Researcher: What surface does this 77-residue minibinder cover on its target, a cytoplasmic protein from Peribacillus?

The target sequence is: MIIKTTEANGHIIATANTDSIVLTDEQSALDIIMTISSKTGSSRIALNKEAISEDFFKLSTKLAGEILQKFANYHIKFAIIGDFSSYTSKPLKDFIYECNKGNNVFFVPSEQEAIDNLSKAL

The starting binder sequence is: SLRRHKEKAYAAAKEQGLLTPKLKEVLATLEKILDEIEASGGKPTPEQEEEFFDQLMFPVIIIAFFGDPEAGMEILN

This is the structural model for those sequences.
Amino acid sequence: MIIKTTEANGHIIATANTDSIVLTDEQSALDIIMTISSKTGSSRIALNKEAISEDFFKLSTKLAGEILQKFANYHIKFAIIGDFSSYTSKPLKDFIYECNKGNNVFFVPSEQEAIDNLSKAL
Amino acid sequence: SLRRHKEKAYAAAKEQGLLTPKLKEVLATLEKILDEIEASGGKPTPEQEEEFFDQLMFPVIIIAFFGDPEAGMEILN
Repeated sequence: MIIKTTEANGHIIATANTDSIVLTDEQSALDIIMTISSKTGSSRIALNKEAISEDFFKLSTKLAGEILQKFANYHIKFAIIGDFSSYTSKPLKDFIYECNKGNNVFFVPSEQEAIDNLSKAL
Repeated sequence: SLRRHKEKAYAAAKEQGLLTPKLKEVLATLEKILDEIEASGGKPTPEQEEEFFDQLMFPVIIIAFFGDPEAGMEILN
């Protein structure tokens, strides 16, 4: 997992990228949060979509709720970078839409958009 | 029964001021799924159960993030 930092709008944004699936459950979410916080001090984290179990994107598995609750509990703002246009589930698309209107979780197509959203999030 | 989950979702959303138009739409979809299950004998197929929980996770996650995290997760009990 390659971790970069960018400073934007007075915040440190940590961008993690990996070709392997590393985010699969609550424990791996905590491990990622603690690793990035320890290495960068950042509470604003971007991760590529391919690093996340596809079960996350099937809401009936409850995995999205469990993982994102962990990020919320540790006050971490989270961006997922990838192409979400292939998903056909209406509840998932509605969830993505509502998250993108908020200040805590973002589903975005590029690293620059992740940095932009994470740096402006209140 | 699955109906208790939908009722918990409605109650939690109402209590926390999160009955947005989108959340009301999802609750209506849950109600339709429940009505179909009940009309066909009350036992959900695996496909109906999967669709129900797929739809239910929207209010669970919205309430957990924009409201009280404990209330959001309680919907699943």

Modeller: The site is a mostly helical patch, where the target's nonpolar Leu59, Ala64, Leu68 and Phe95 lie among charged residues such as Lys62, Lys90, Asp94 and Glu98. All structures and binding outcomes here come from computation, not measurement. The starting binder has no reliable predicted placement, so its contacts are unknown.

Researcher: The first trial changes binder glutamate 70 to aspartate, in helix 4. What happens?

Modeller: Expected affinity stays about level. The shorter side chain keeps its charge, placement remains uncertain, and the start stays as the working design, the basis for each comparison.

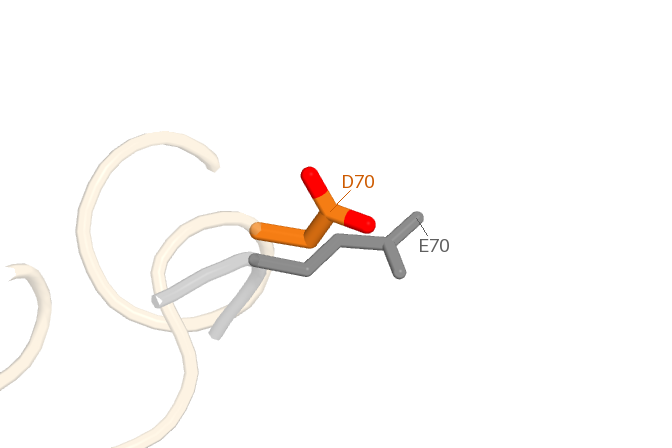
Glutamate 70 to aspartate, with the old side chain gray and the new orange; target residues, otherwise blue, are too distant to draw. Each close-up shows one of several predicted models, with close polar atoms joined by dashes; a bond that most other predictions lack is treated as absent in the text.

Researcher: What about aspartate 54 to tryptophan, in the binder's helix 3?

Modeller: That is expected to reduce affinity. A bulky ring replaces a small acid, but there is no dependable pose to explain the loss.

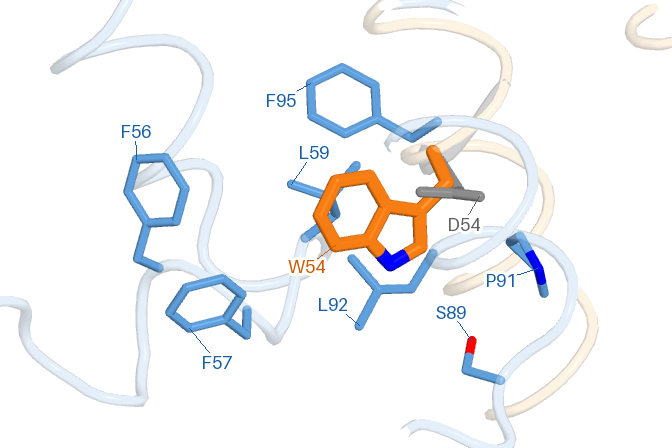
Aspartate 54 to tryptophan, with the old binder overlaid on the new pose, beside target Phe56, Leu59, Pro91 and Phe95.

Researcher: And isoleucine 61 to lysine, in the same helix?

Modeller: Predicted affinity falls. This position may need a nonpolar side chain, though the binder's placement is still unresolved.

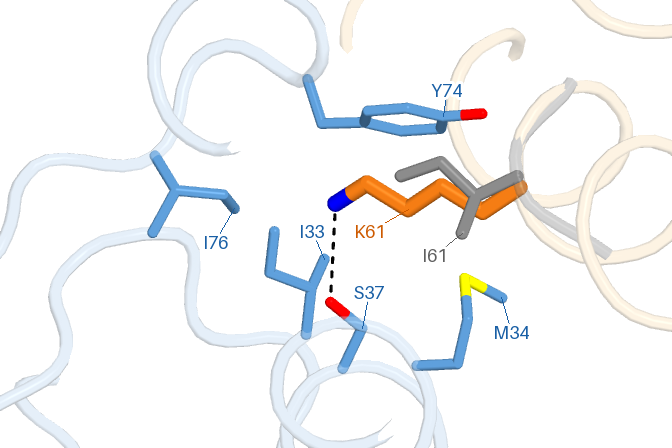
Isoleucine 61 to lysine, with the old binder overlaid on the new pose, beside target Ile33, Met34 and Tyr74.

Researcher: Suppose the mutation is isoleucine 61 to phenylalanine.

Modeller: Little change in affinity is expected. Staying hydrophobic may avoid lysine's penalty, but the ring does not settle the pose.

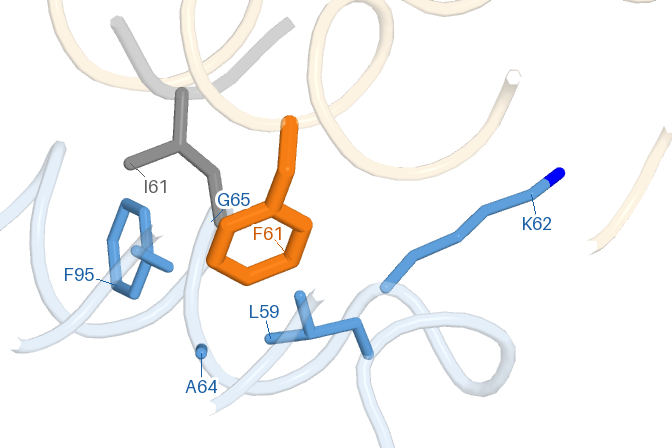
Isoleucine 61 to phenylalanine, with target Leu59, Ala64 and Phe95.

Researcher: How does binder phenylalanine 58 to lysine fare, also in helix 3?

Modeller: It is expected to reduce affinity. Either losing the ring or adding a charge could be responsible; no trustworthy contacts distinguish the two.

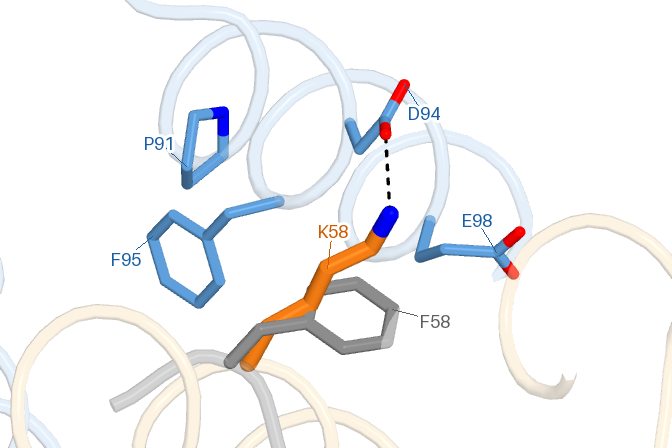
Phenylalanine 58 to lysine, with target Pro91, Asp94, Phe95 and Glu98.

Researcher: What does binder aspartate 54 to tyrosine do?

Modeller: It lowers predicted affinity. Tyrosine's hydroxyl apparently cannot stand in for the small acid, though the pose remains doubtful.

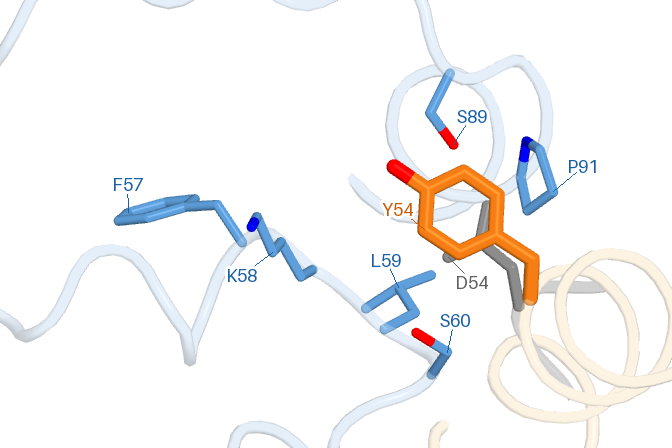
Aspartate 54 to tyrosine, with target Lys58, Ser60, Ser89 and Pro91.

Researcher: And binder phenylalanine 58 to tyrosine?

Modeller: Affinity is expected to hold, with placement still uncertain. Set beside lysine, this suggests that an aromatic ring suits the position.

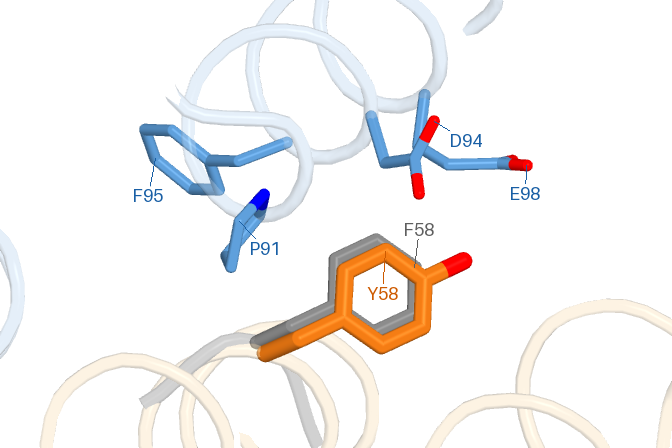
Phenylalanine 58 to tyrosine, with target Pro91, Asp94, Phe95 and Glu98.

Researcher: What about binder aspartate 54 to leucine?

Modeller: A reduction in affinity is expected, again without a reliable pose. All three replacements add bulk and remove negative charge, so either change might matter.

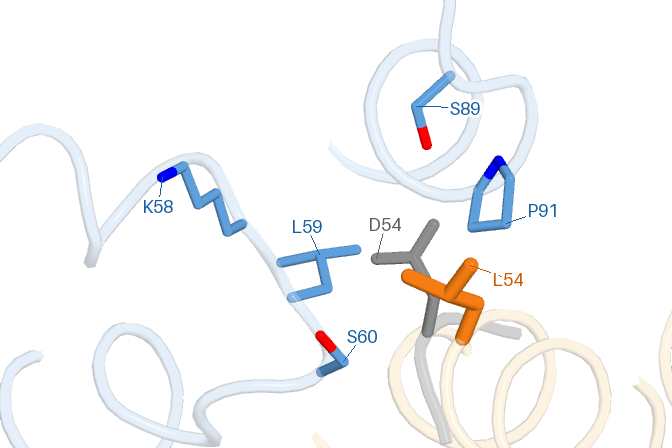
Aspartate 54 to leucine, with target Lys58, Ser60, Ser89 and Pro91.

Researcher: In the binder's helix 2, what follows from lysine 22 to tyrosine?

Modeller: This is expected to reduce affinity. A flexible, positive side chain may be useful here, but the uncertain placement cannot confirm that. The working design is still the start.

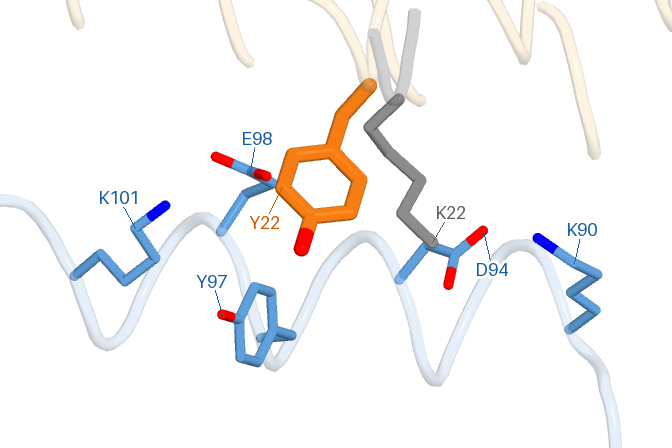
Lysine 22 to tyrosine, with target Lys90, Asp94 and Tyr97.

Researcher: What about binder alanine 64 to isoleucine, in helix 3?

Modeller: It is expected to enhance affinity greatly. The binder now takes a well-defined pose, with Ile64 against target Gly65 and Gln69. Glycine has no side chain, so the larger, branched isoleucine probably fills space over the target helix that alanine cannot reach. This becomes the working design.

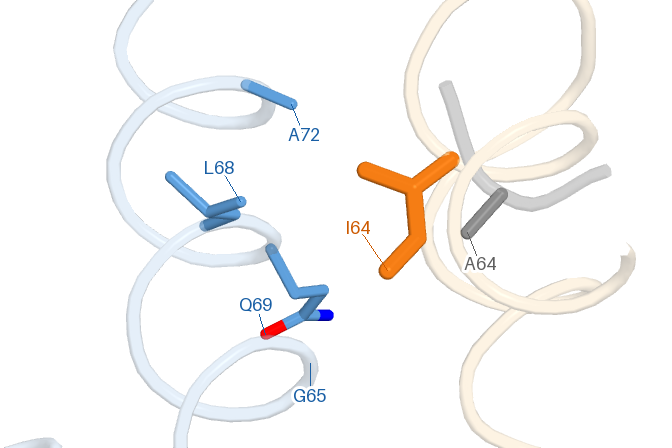
Alanine 64 to isoleucine, with target Gly65, Leu68, Gln69 and Ala72.

Researcher: Next is binder isoleucine 61 to leucine. What does the isoleucine touch now?

Modeller: It rests on target Leu68 and Phe95. The mutation is expected to enhance affinity and is carried forward. Leu61 keeps target Phe95 and trades Leu68 for Leu59 and Ala64. Nearby, binder Phe58 gains contact with target Phe95, and binder Ile62 with target Glu98. Binder Asp54 leaves target Ser60 and Pro91 and hydrogen bonds to Ser89. Leucine is the same size as isoleucine but branches farther from the backbone, which may let the whole helix seat better.

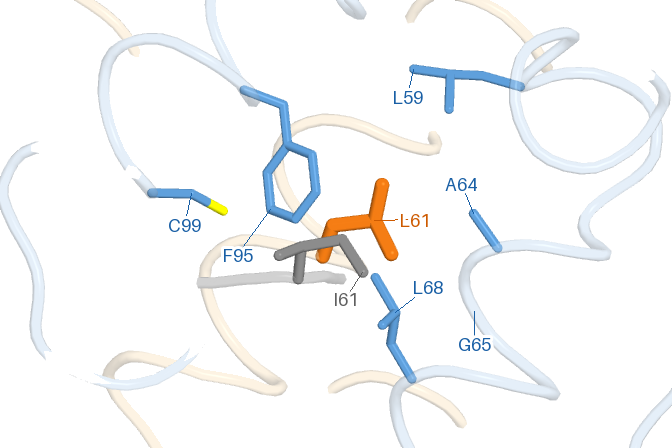
Isoleucine 61 to leucine, with target Leu59, Ala64, Leu68 and Phe95.

Researcher: And phenylalanine 65 to valine, one turn along that binder helix?

Modeller: The ring contacts target Leu68, Ala72, Phe95, Asn104 and Val105. Valine enhances predicted affinity and joins the working design. It retains target Phe95 and Val105, adds Cys99, and makes a backbone hydrogen bond to Asn104. Binder Ile64 now reaches target Leu68, and binder Pro69 meets target Gln69. The smaller side chain plausibly lets its neighbours approach more closely.

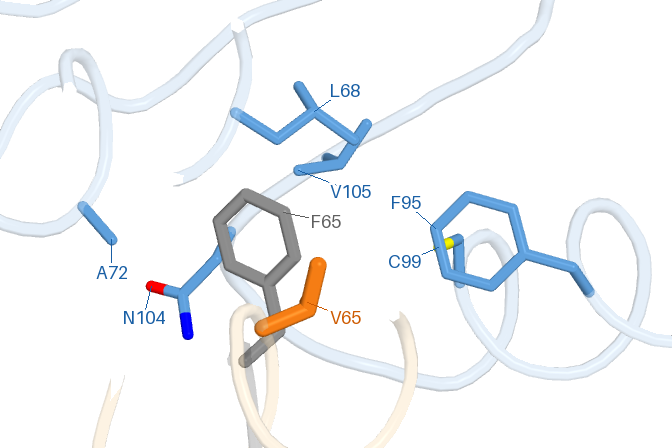
Phenylalanine 65 to valine, with target Phe95, Cys99, Asn104 and Val105.

Researcher: What of binder phenylalanine 53 to tyrosine, earlier in helix 3?

Modeller: Phe53 lies against target Ser60 and Lys62. Expected affinity is essentially unchanged, so phenylalanine stays. Tyrosine touches the same residues, suggesting that its hydroxyl adds little.

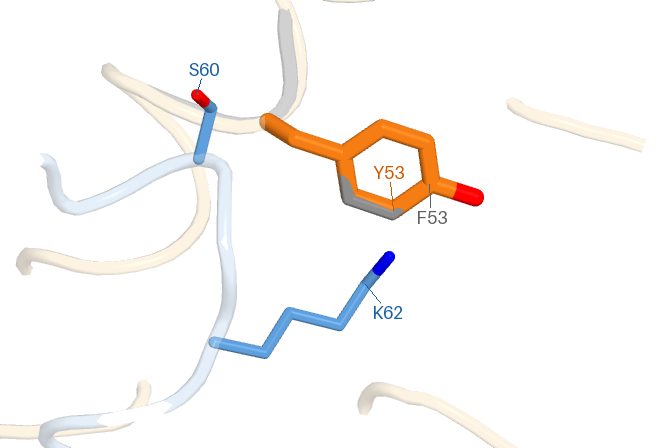
Phenylalanine 53 to tyrosine, with target Ser60 and Lys62.

Researcher: How does phenylalanine 58 to tyrosine behave in this working design?

Modeller: Binder Phe58 sits on target Asp94, Phe95 and Glu98. No appreciable affinity change is expected, and the mutation is left out. Tyrosine exchanges target Glu98 for Pro91. Binder Ile62 gains target Phe95, while binder Ile64 and Pro69 lose target Gln69, so the shifts may cancel.

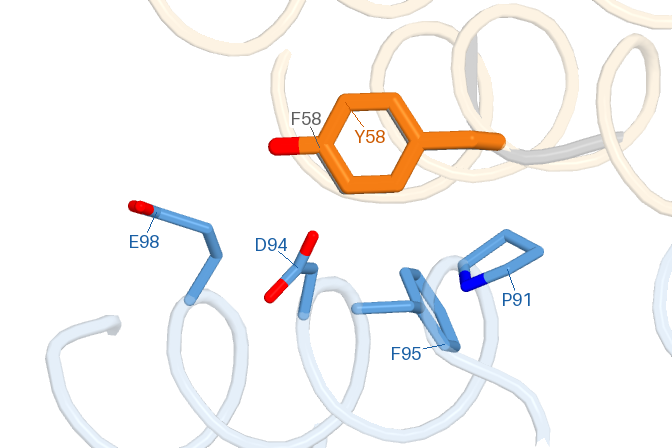
Phenylalanine 58 to tyrosine, beside target Pro91, Asp94, Phe95 and Glu98.

Researcher: And binder glutamate 25 to histidine, in helix 2?

Modeller: Glu25 only grazes target Lys90. Predicted affinity is much the same, so glutamate remains. Histidine finds no consistent partner, and binder Glu70 loses its hydrogen bond to target Asn73. Both contacts appear dispensable.

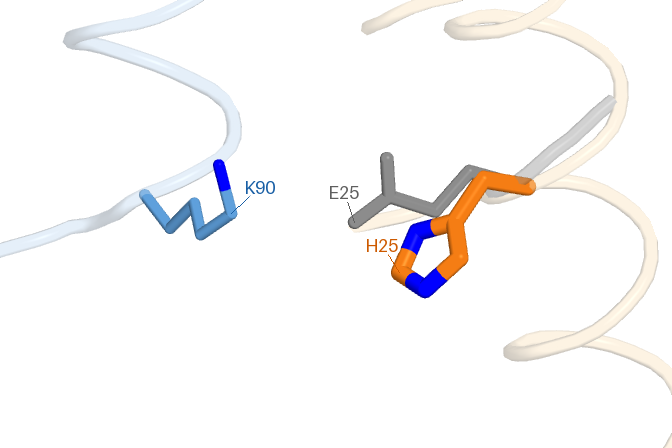
Glutamate 25 to histidine, with target Lys90.

Researcher: What about binder glutamine 55 to asparagine, in helix 3?

Modeller: Gln55 leans on target Pro91. The mutation is expected to leave affinity about level and is not kept. The shorter amide just brushes that proline, so this contact probably contributes little.

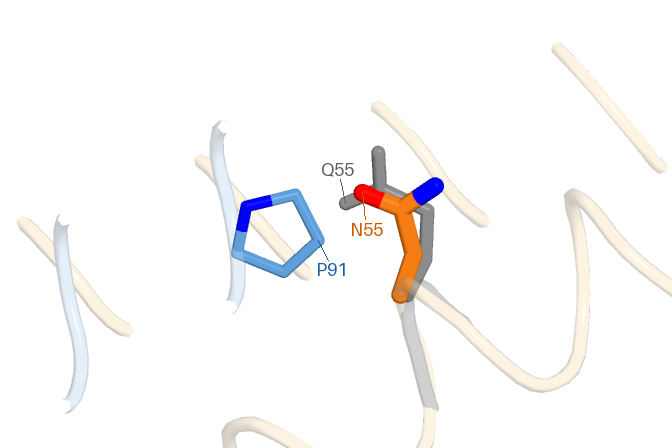
Glutamine 55 to asparagine, with target Pro91.

Researcher: And phenylalanine 66 to asparagine, in the same binder helix?

Modeller: Phe66 covers target Glu98, Cys99 and Gly102. Expected affinity hardly moves, and the working design stands. Asparagine only skims target Asn104; binder Val65 loses target Cys99, while binder Ile62 gains target Phe95. These contacts do not clearly explain why losing the ring costs so little.

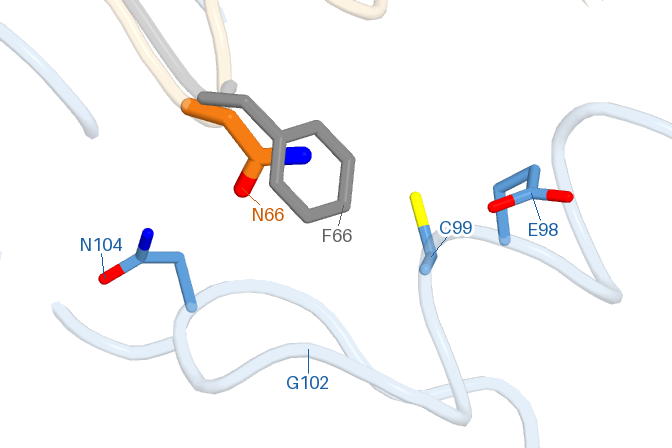
Phenylalanine 66 to asparagine, with target Glu98, Cys99, Gly102 and Asn104.

Researcher: What happens with binder glutamate 70 to glutamine?

Modeller: Glu70 hydrogen bonds to target Asn73. Similar affinity is expected, so glutamate is retained. Glutamine makes no lasting target contact, suggesting the bond is worth little, perhaps because water can replace it.

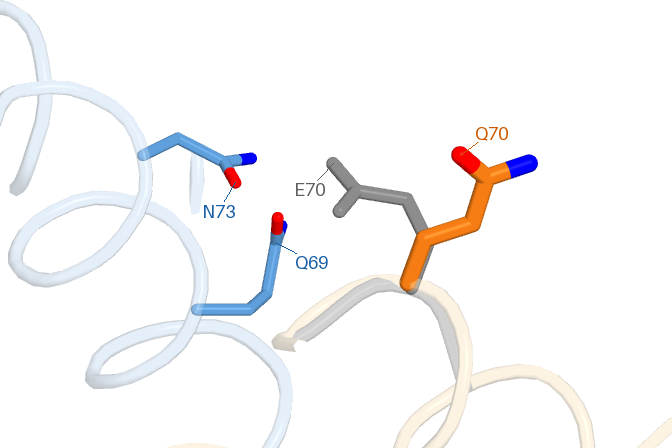
Glutamate 70 to glutamine, with target Gln69 and Asn73.

Researcher: Which design ranks highest overall?

Modeller: The one combining alanine 64 to isoleucine, isoleucine 61 to leucine and phenylalanine 65 to valine. Its interface is confidently modelled, and its expected affinity is far above the start's.

Its sequence is: SLRRHKEKAYAAAKEQGLLTPKLKEVLATLEKILDEIEASGGKPTPEQEEEFFDQLMFPVLIIIVFGDPEAGMEILN

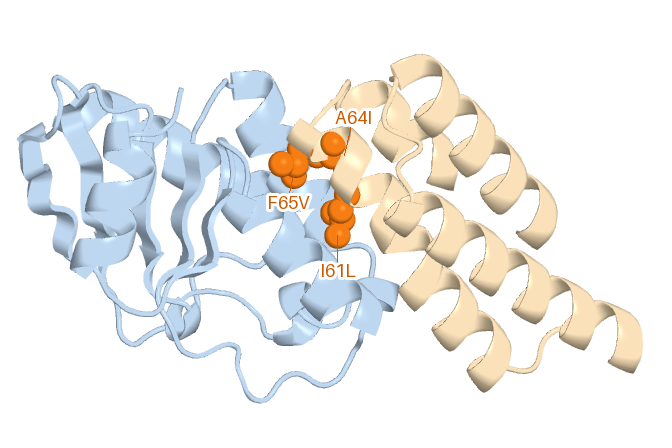
The whole final complex, with the target pale blue, the binder pale orange and side chains that differ from the start as orange spheres.

Researcher: So what does this target want from a binder?

Modeller: The predictions favor a closely fitted hydrophobic face on binder helix 3. That means isoleucine at 64 against target Gly65, Leu68 and Gln69; leucine at 61 against target Leu59, Ala64 and Phe95; and a compact valine at 65 against target Phe95, Cys99 and Val105. Fit seems to matter more than bulk, since enlarging one side chain helps and so does shrinking its neighbour. Binder positions 53 and 58 accept either phenylalanine or tyrosine.

Around that face, the predictions favor keeping binder Asp54, which hydrogen bonds to target Ser89, and binder Lys22, which forms a salt bridge with target Asp94 despite the nearby target Lys90. Binder positions 25, 55, 66 and 70 tolerate the replacements tried. The choices to avoid are lysine at 58 or 61, tyrosine at 22, and bulky uncharged residues at 54, although those warnings come from variants of the starting design, whose placement is uncertain.